# Reshaping a minibinder for the bleomycin resistance protein

A tryptophan, side by side with a second one, sits in a loop of the bleomycin resistance protein from Staphylococcus aureus. That loop is part of the target site for a helical minibinder of 75 residues. Every structure and binding outcome here comes from computation rather than measurement.

Target sequence: MLQSIPALPVGDIKKSIGFYCDKLGFTLVHHEDGFAVLMCNEVRIHLWEASDEGWRSRSNDSPVCTGAESFIAGTASCRIEVEGIDELYQHIKPLGILHPNTSLKDQWWDERDFAVIDPDNNLISFFQQIKS

Starting binder: SERAEAMFKKVEELLKEVFKIADEDTKREIRRLASEFAAIEEQYYLADPEFAAVLFERLLNVRQLMEAVRAAVLQ

Folding the sequences together gives this model.
């Protein structure tokens, strides 16, 4: 295994591309109907448009078996390890996208973190390990 | 809700207690569980009732895993 790539379900992919690129500094590297690939340094994320409400009415013959099959916008979270988290926080704080109950804080499990919410309420956490 | 808040507090206390006495390999696992716990809590306050129920089940799973880790550490 080499790496993982978060897949984030979104309601409006163009709006979400704008959010990640303009607010979080990602670069759009691939976009097709209902799918986008974003990168920032070594970090890759995929956006998947939740384009079909039909999953809510799937029959007993084709039931939803995993949360990934439902692909409900705003139900995902991911954690992004960063360097310079204080500088990142100062950049993001005035943008009005912080999770309302979080701020930049040293956690008791030796990580310094904060979180943002995207337009669909997917949770994006940024963290840096606290080195002793 | 008050019931959910009490469970979040209980699970966080369990995580902290075991973290203090764990070796470094076990601490690495607890950090992963603590980060999952934090994400569950942060999403819970944003979730509609259906998703909140899913998140609460995930919280109970974290508790169950940590009880097993605690039992192993205390032996």
């Amino acid at each position: 295994m080499l790496q993982s790539i978060p897949a984030l379900p979104v309601g409006d992919i163009k709006k979400s591309i704008g959010f990640y690129c303009d607010k979080l500094g990602f670069t759009l590297v691939h976009h097709e109907d209902g799918f986008a690939v974003l990168m920032c340094n070594e970090v890759r994320i995929h956006l998947w448009e939740a384009s079909d409400e039909g999953w809510r009415s799937r029959s007993n013959d084709s039931p939803v078996c995993t949360g990934a099959e439902s692909f409900i916008a705003g139900t995902a979270s991911c954690r992004i390890e960063v360097e310079g988290i204080d500088e990142l926080y100062q950049h993001i704080k005035p943008l009005g996208i912080l999770h309302p109950n979080t701020s930049l804080k040293d956690q008791w499990w030796d990580e310094r973190d904060f979180a943002v919410i995207d337009p669909d309420n997917n949770l994006i956490s940024f963290f840096q390990q606290i080195k002793s | 809700s008050e019931r959910a808040e009490a469970m979040f507090k209980k699970v966080e206390e369990l995580l902290k207690e075991v973290f203090k006495i764990a070796d470094e390999d076990t601490k690495r696992e607890i950090r992963r569980l603590a980060s999952e716990f934090a994400a569950i809590e942060e999403q819970y306050y944003l979730a509609d009732p259906e998703f909140a129920a899913v998140l609460f089940e995930r919280l109970l799973n974290v508790r169950q895993l940590m009880e097993a880790v605690r039992a192993a550490v205390l032996q």

## Step 1: E42L

Problem: Binder E42, in helix 2, rests against target H99, T102 and L123. For predicted binding, is E42L an upgrade or a downgrade?

Solution: A large upgrade, and it is kept. Leucine retains the backbone hydrogen bond to target H99 and nestles against H99, N101 and L123. It probably suits this partly nonpolar patch because, unlike glutamate, it has no charge to pull out of water.

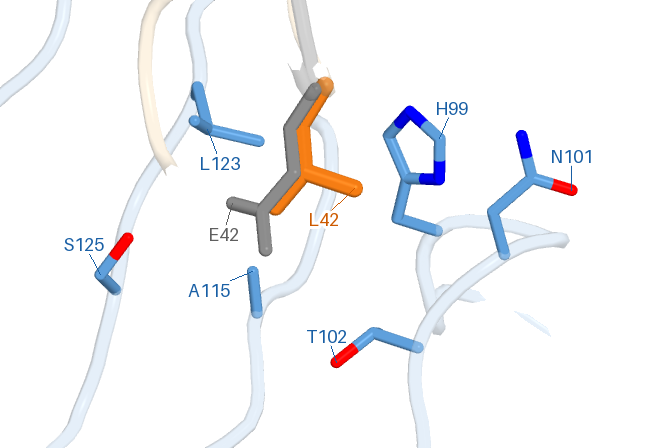
E42L among target H99, N101, T102 and L123, with the old side chain gray, the new one orange and target residues blue. Each close-up shows one of several predicted models, with close polar atoms joined by dashes; the discussion ignores those that don't recur across predictions.

## Step 2: L15Y and K16W

Problem: Binder L15 and K16, in helix 1, both touch target W108. Assume L15Y and K16W are introduced. Is binding predicted to drop?

Solution: Yes, sharply, so both are discarded. The binder has no reliable modelled position, perhaps because the added rings crowd the target tryptophan.

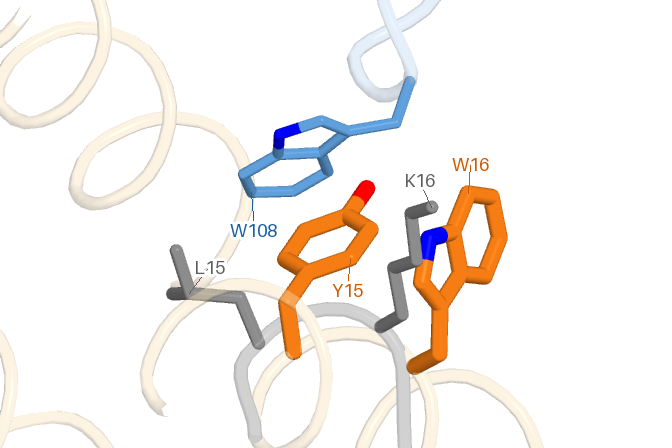
L15Y and K16W with target W108, the earlier binder overlaid on the new pose.

## Step 3: K16V

Problem: Binder K16 lies against target W108. Does K16V alone leave predicted binding better or worse than in the best design so far?

Solution: Far worse, with no dependable pose, so lysine stays. Its long, flexible chain may cover the ring in a way that short, branched valine cannot.

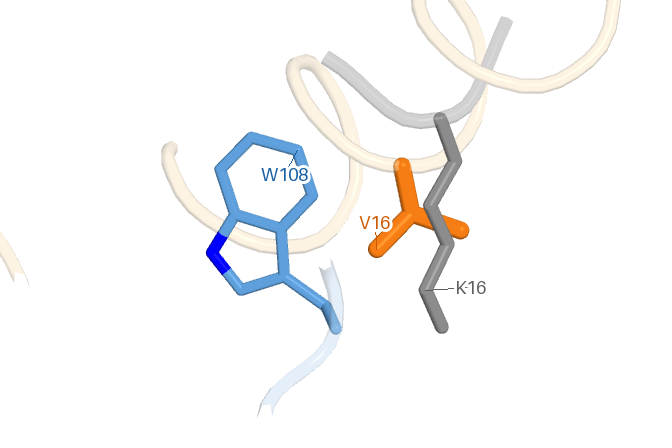
K16V with target W108, the earlier binder overlaid on the new pose.

## Step 4: E12F

Problem: Binder E12, in helix 1, hydrogen-bonds to target W108. Would E12F be worth keeping?

Solution: No, predicted binding falls steeply and the binder's placement becomes uncertain. Phenylalanine cannot make that hydrogen bond, and its bulk may also interfere.

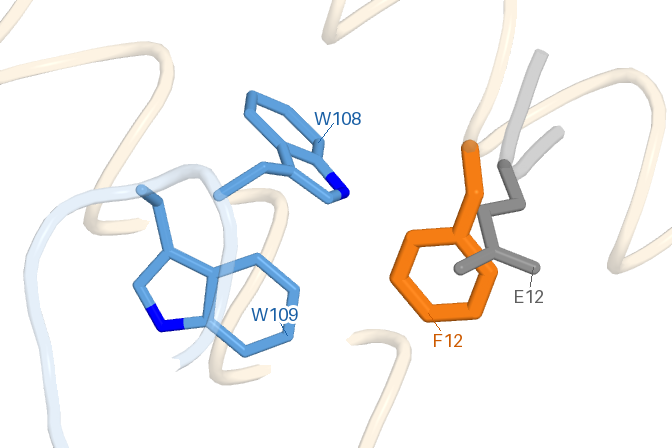
E12F with target W108 and W109.

## Step 5: A34F and F51Q

Problem: Binder A34, in helix 2, touches target W108 and W109, while binder F51, in helix 3, touches target T75. Is A34F with F51Q a predicted upgrade or downgrade?

Solution: An upgrade, and both carry forward. Binder F34 still meets both tryptophans, while Q51 contacts target G74 and T75 and hydrogen-bonds to the A73 backbone. That bond may help offset a lost salt bridge between binder R31 and target D110, but neither mutation can be credited alone.

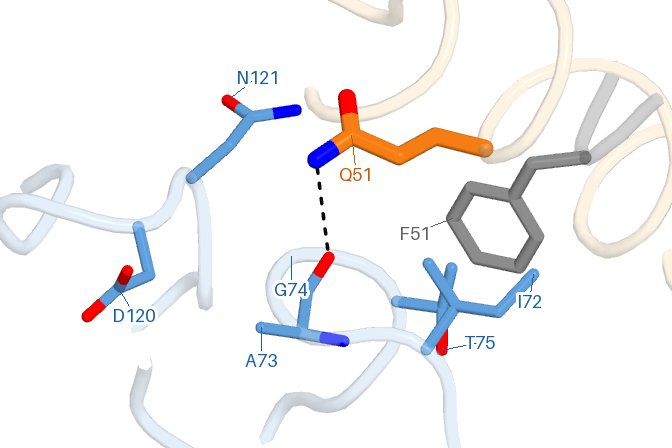
F51Q with target A73, G74 and T75.

## Step 6: Q43L

Problem: Binder Q43, in helix 2, hydrogen-bonds to the backbone of target G74, A76 and N121 and touches T75 and L123. With Q43L, is binding predicted to drop?

Solution: Yes, by a wide margin, so glutamine stays. No trustworthy pose emerges, plausibly because leucine's side chain offers those backbone groups no polar partner.

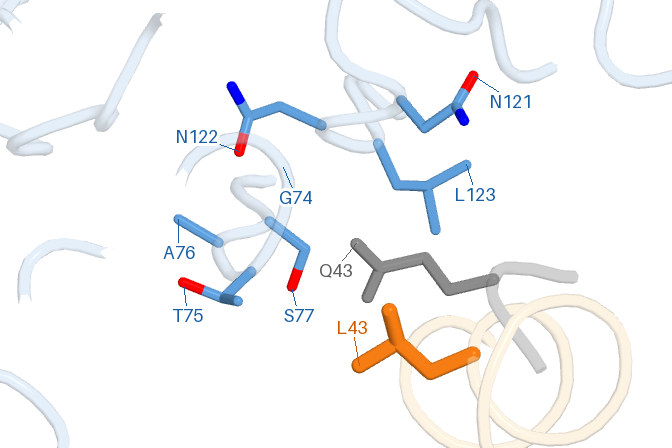
Q43L with target G74, A76, N121 and L123.

## Step 7: Q43L and E50K

Problem: Binder Q43 holds the target backbone. Binder E50, in helix 3, forms a salt bridge with target R56 and touches I72, but lies near the acidic D52 and E53. Do Q43L and E50K leave predicted binding better or worse?

Solution: Far worse, with no clear placement, and neither is kept. Lysine could ease repulsion from the acids but would forfeit the salt bridge. Since Q43L is damaging alone, the effect of E50K remains unknown.

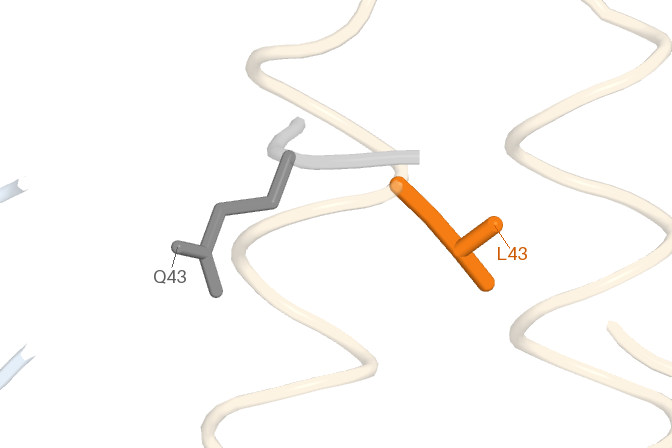
Q43L, with the earlier binder overlaid on the new pose.

## Step 8: Q43N and L55Y

Problem: Binder L55, in helix 3, touches target T75, beside the backbone groups that binder Q43 engages. Would Q43N with L55Y be worth keeping?

Solution: No, modelled binding declines greatly and the pose is unresolved. Asparagine keeps the amide but may be too short to reach, or tyrosine may crowd the target loop.

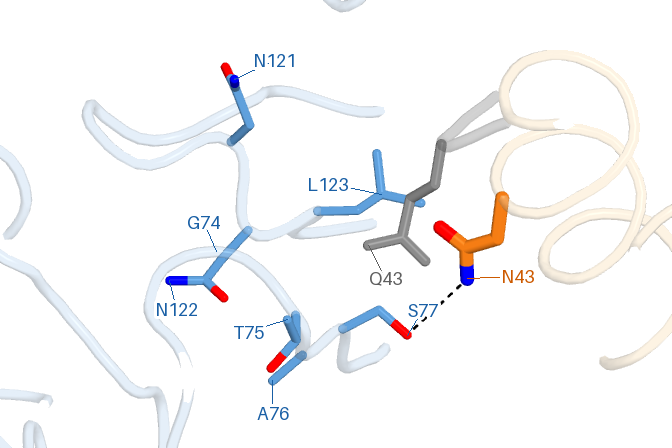
Q43N with target G74, T75, A76 and N121.

## Step 9: Y45S and Q51V

Problem: Binder Y45, in helix 2, lies across target H99, P100 and N101, and binder Q51 bonds to the target A73 backbone. Is Y45S with Q51V a predicted upgrade or downgrade?

Solution: Neither; it is a sideways move and is not adopted. Serine hydrogen-bonds to target H99 and N101, while valine only grazes target W55 and A73 to T75. Gains and losses may cancel, or both may be small.

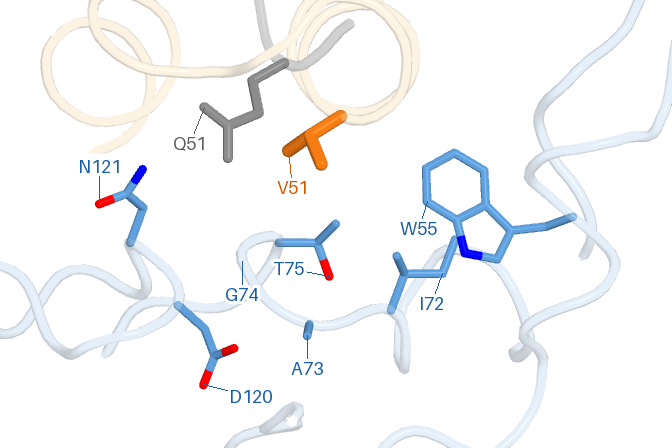
Q51V with target W55, A73, G74 and T75.

## Step 10: A39V and Q51R

Problem: Binder A39, in helix 2, just brushes target S77 and L123, and binder Q51 sits against target A73 to T75. Suppose A39V and Q51R go in. Is binding predicted to drop?

Solution: Yes, severely, and both are set aside. Either larger side chain might crowd the interface, but without a reliable pose the cause is unclear.

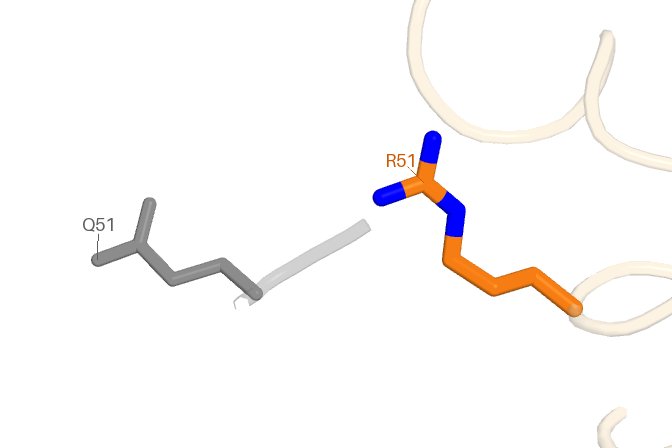
Q51R, with the earlier binder overlaid on the new pose.

## Step 11: S35G and L46E

Problem: In helix 2, binder S35 touches target R79, and binder L46 leans on target H99, P100 and I117. Do S35G and L46E leave predicted binding better or worse?

Solution: Worse, so neither stays. Glycine only skims target R79 and W109, and glutamate scarcely reaches target N121. Lost packing is a plausible cause, and glycine may also loosen the helix.

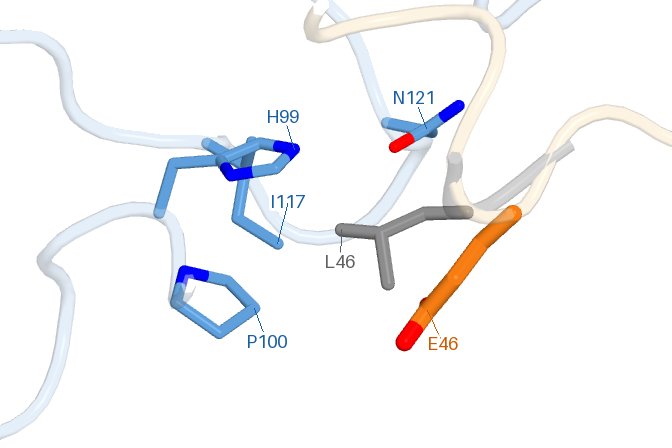
L46E with target H99, P100, I117 and N121.

## Step 12: A39D and Y45S

Problem: Binder A39 makes faint contact with target S77 and L123, and binder Y45 covers target H99 to N101. Would A39D with Y45S be worth keeping?

Solution: Yes, predicted binding improves, and both join the best design so far. Aspartate forms a salt bridge with target R79, hydrogen-bonds to S125 and touches L123. Serine hydrogen-bonds to target H99. The new charge pair is an appealing explanation, though A39D is not tested alone.

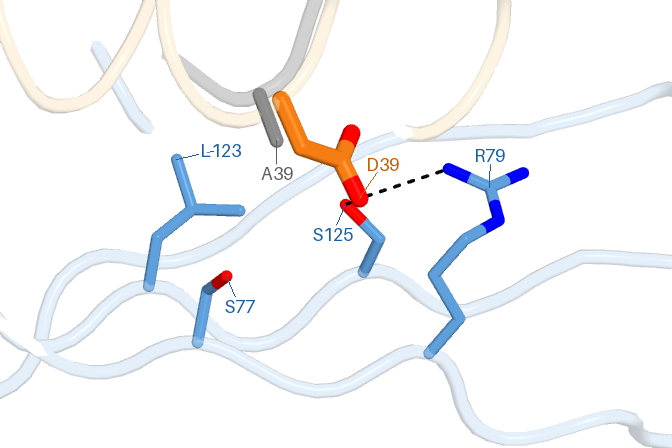
A39D with target S77, R79, L123 and S125.

## Step 13: S35G

Problem: Binder S35 now touches target R79 and W109. Is S35G by itself a predicted upgrade or downgrade?

Solution: A downgrade, so serine stays. Glycine hardly reaches either residue, and binder D39 loses its salt bridge to target R79. In this design, serine may help position the arginine.

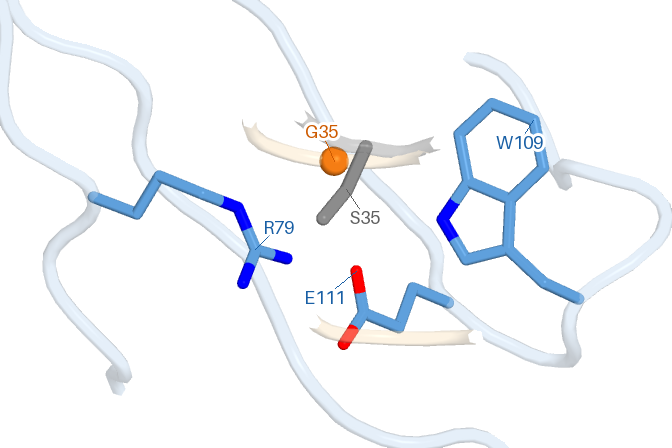
S35G with target R79, W109 and E111.

## Step 14: R31W and R58L

Problem: Binder R31, in helix 2, touches target W109 and E111 and hydrogen-bonds to the W109 backbone. Binder R58, in helix 3, bonds to the target T75 backbone. Given R31W and R58L, is binding predicted to drop?

Solution: Yes, heavily, so both arginines remain. The binder cannot be placed with confidence, possibly because the replacements cannot reproduce those long-reaching hydrogen bonds.

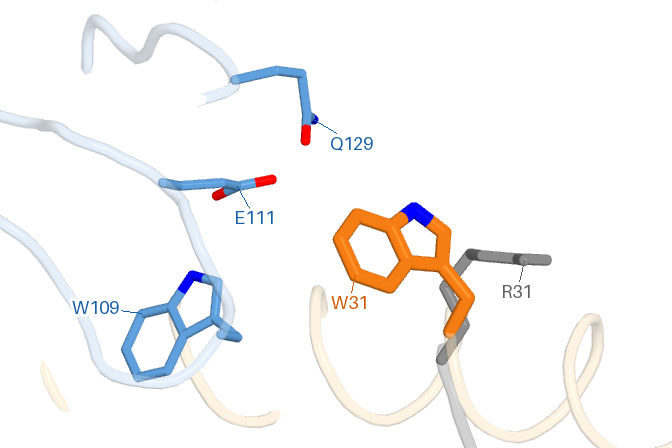
R31W with target W109, E111 and Q129, the earlier binder overlaid on the new pose.

## Step 15: D39I and R58L

Problem: Binder D39 engages target R79, L123 and S125, while binder R58 holds the target T75 backbone. Do D39I and R58L leave predicted binding better or worse?

Solution: Far worse, and the pair is dropped. Isoleucine rests on target S77 and L123, and leucine finds no lasting contact. Nonpolar packing apparently cannot repay the lost salt bridge and hydrogen bonds, though each mutation's share is unknown.

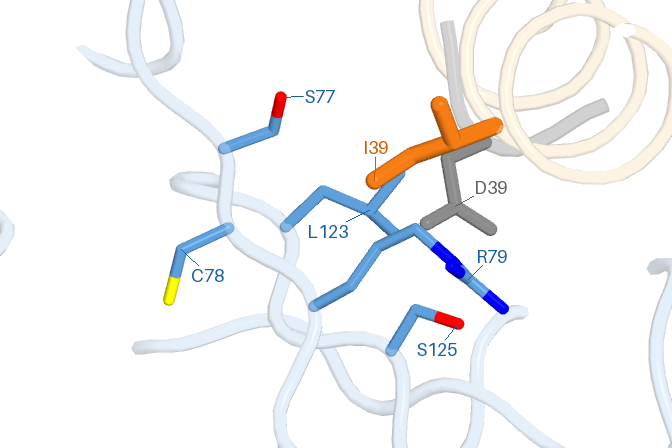
D39I with target S77, R79, L123 and S125.

## Step 16: F34A and Q51A

Problem: Binder F34 touches target W108 and W109, and binder Q51 now bonds to the backbone of target A73 and D120. Would F34A with Q51A be worth keeping?

Solution: Yes, predicted binding improves slightly, and both carry forward. Binder A34 still meets both tryptophans, while A51 only brushes target I72, A73 and T75. Binder L15 regains target W108, and binder R31 regains its salt bridge with target D110. Extra room near the tryptophans may narrowly outweigh the lost bonds.

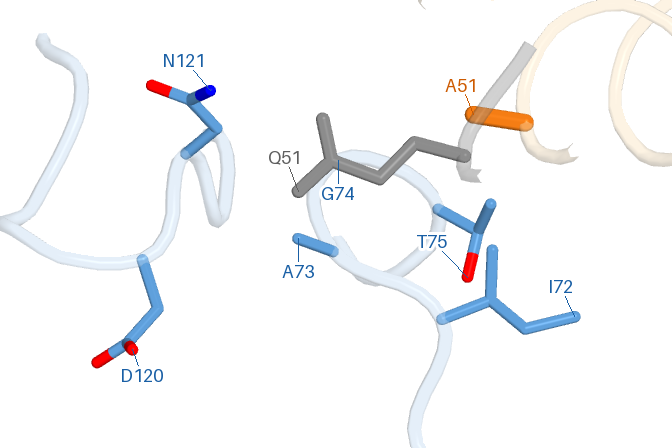
Q51A with target I72, A73, T75 and D120.

## Step 17: S35G and L46E

Problem: Binder S35 touches target R79 and W109, and binder L46 still leans on target H99, P100 and I117. In this setting, is S35G with L46E a predicted upgrade or downgrade?

Solution: Neither; binding looks about level, and the pair is not adopted. Glycine's backbone hydrogen-bonds to target R79, while glutamate touches target P100 and bonds to N101. These bonds, absent in step 11, may compensate for lost packing. The same mutations can fare differently as their surroundings change.

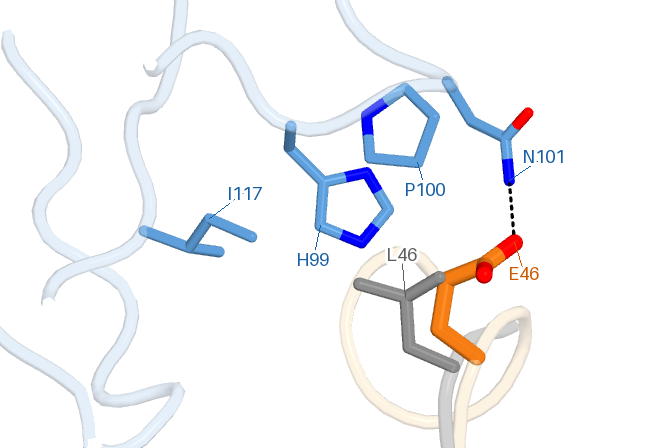
L46E with target H99, P100, N101 and I117.

## The design with E42L, A39D, Y45S and F51A

The overall best design comes from step 16. It has a confidently modelled interface and is predicted to bind far better than the start.

Final binder: SERAEAMFKKVEELLKEVFKIADEDTKREIRRLASEFADIELQYSLADPEAAAVLFERLLNVRQLMEAVRAAVLQ

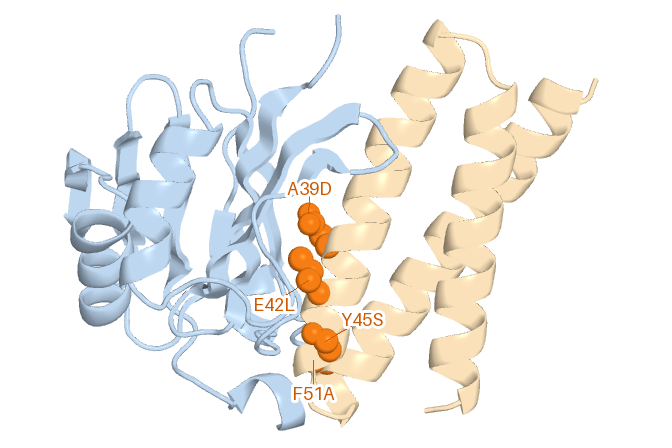
The final complex, with the target pale blue, the binder pale orange and side chains that differ from the start as orange spheres.

## What this target wants

The predictions favor an interface centered on binder helix 2. Leucine at 42, against target H99 and L123, gives the clearest individual gain. Beside it, they favor polar partners: glutamine at 43 for the target backbone, and aspartate at 39 for target R79 and S125. Serine suits position 45. Serine at 35 and leucine at 46 are the safer choices, though their advantage depends on context.

Around target W108 and W109, the favored design packs binder L15, K16, F19, A34 and A38, with R31 reaching the W109 backbone and D110. On helix 3, binder E50 pairs with target R56, binder R58 holds the target T75 backbone, and alanine is enough at 51.

The predictions disfavor aromatic replacements at binder 12 or at 15 and 16 together, valine at 16, and leucine at 43. They also argue against nonpolar replacements for binder R31, D39 and R58, although that evidence comes only from paired mutations.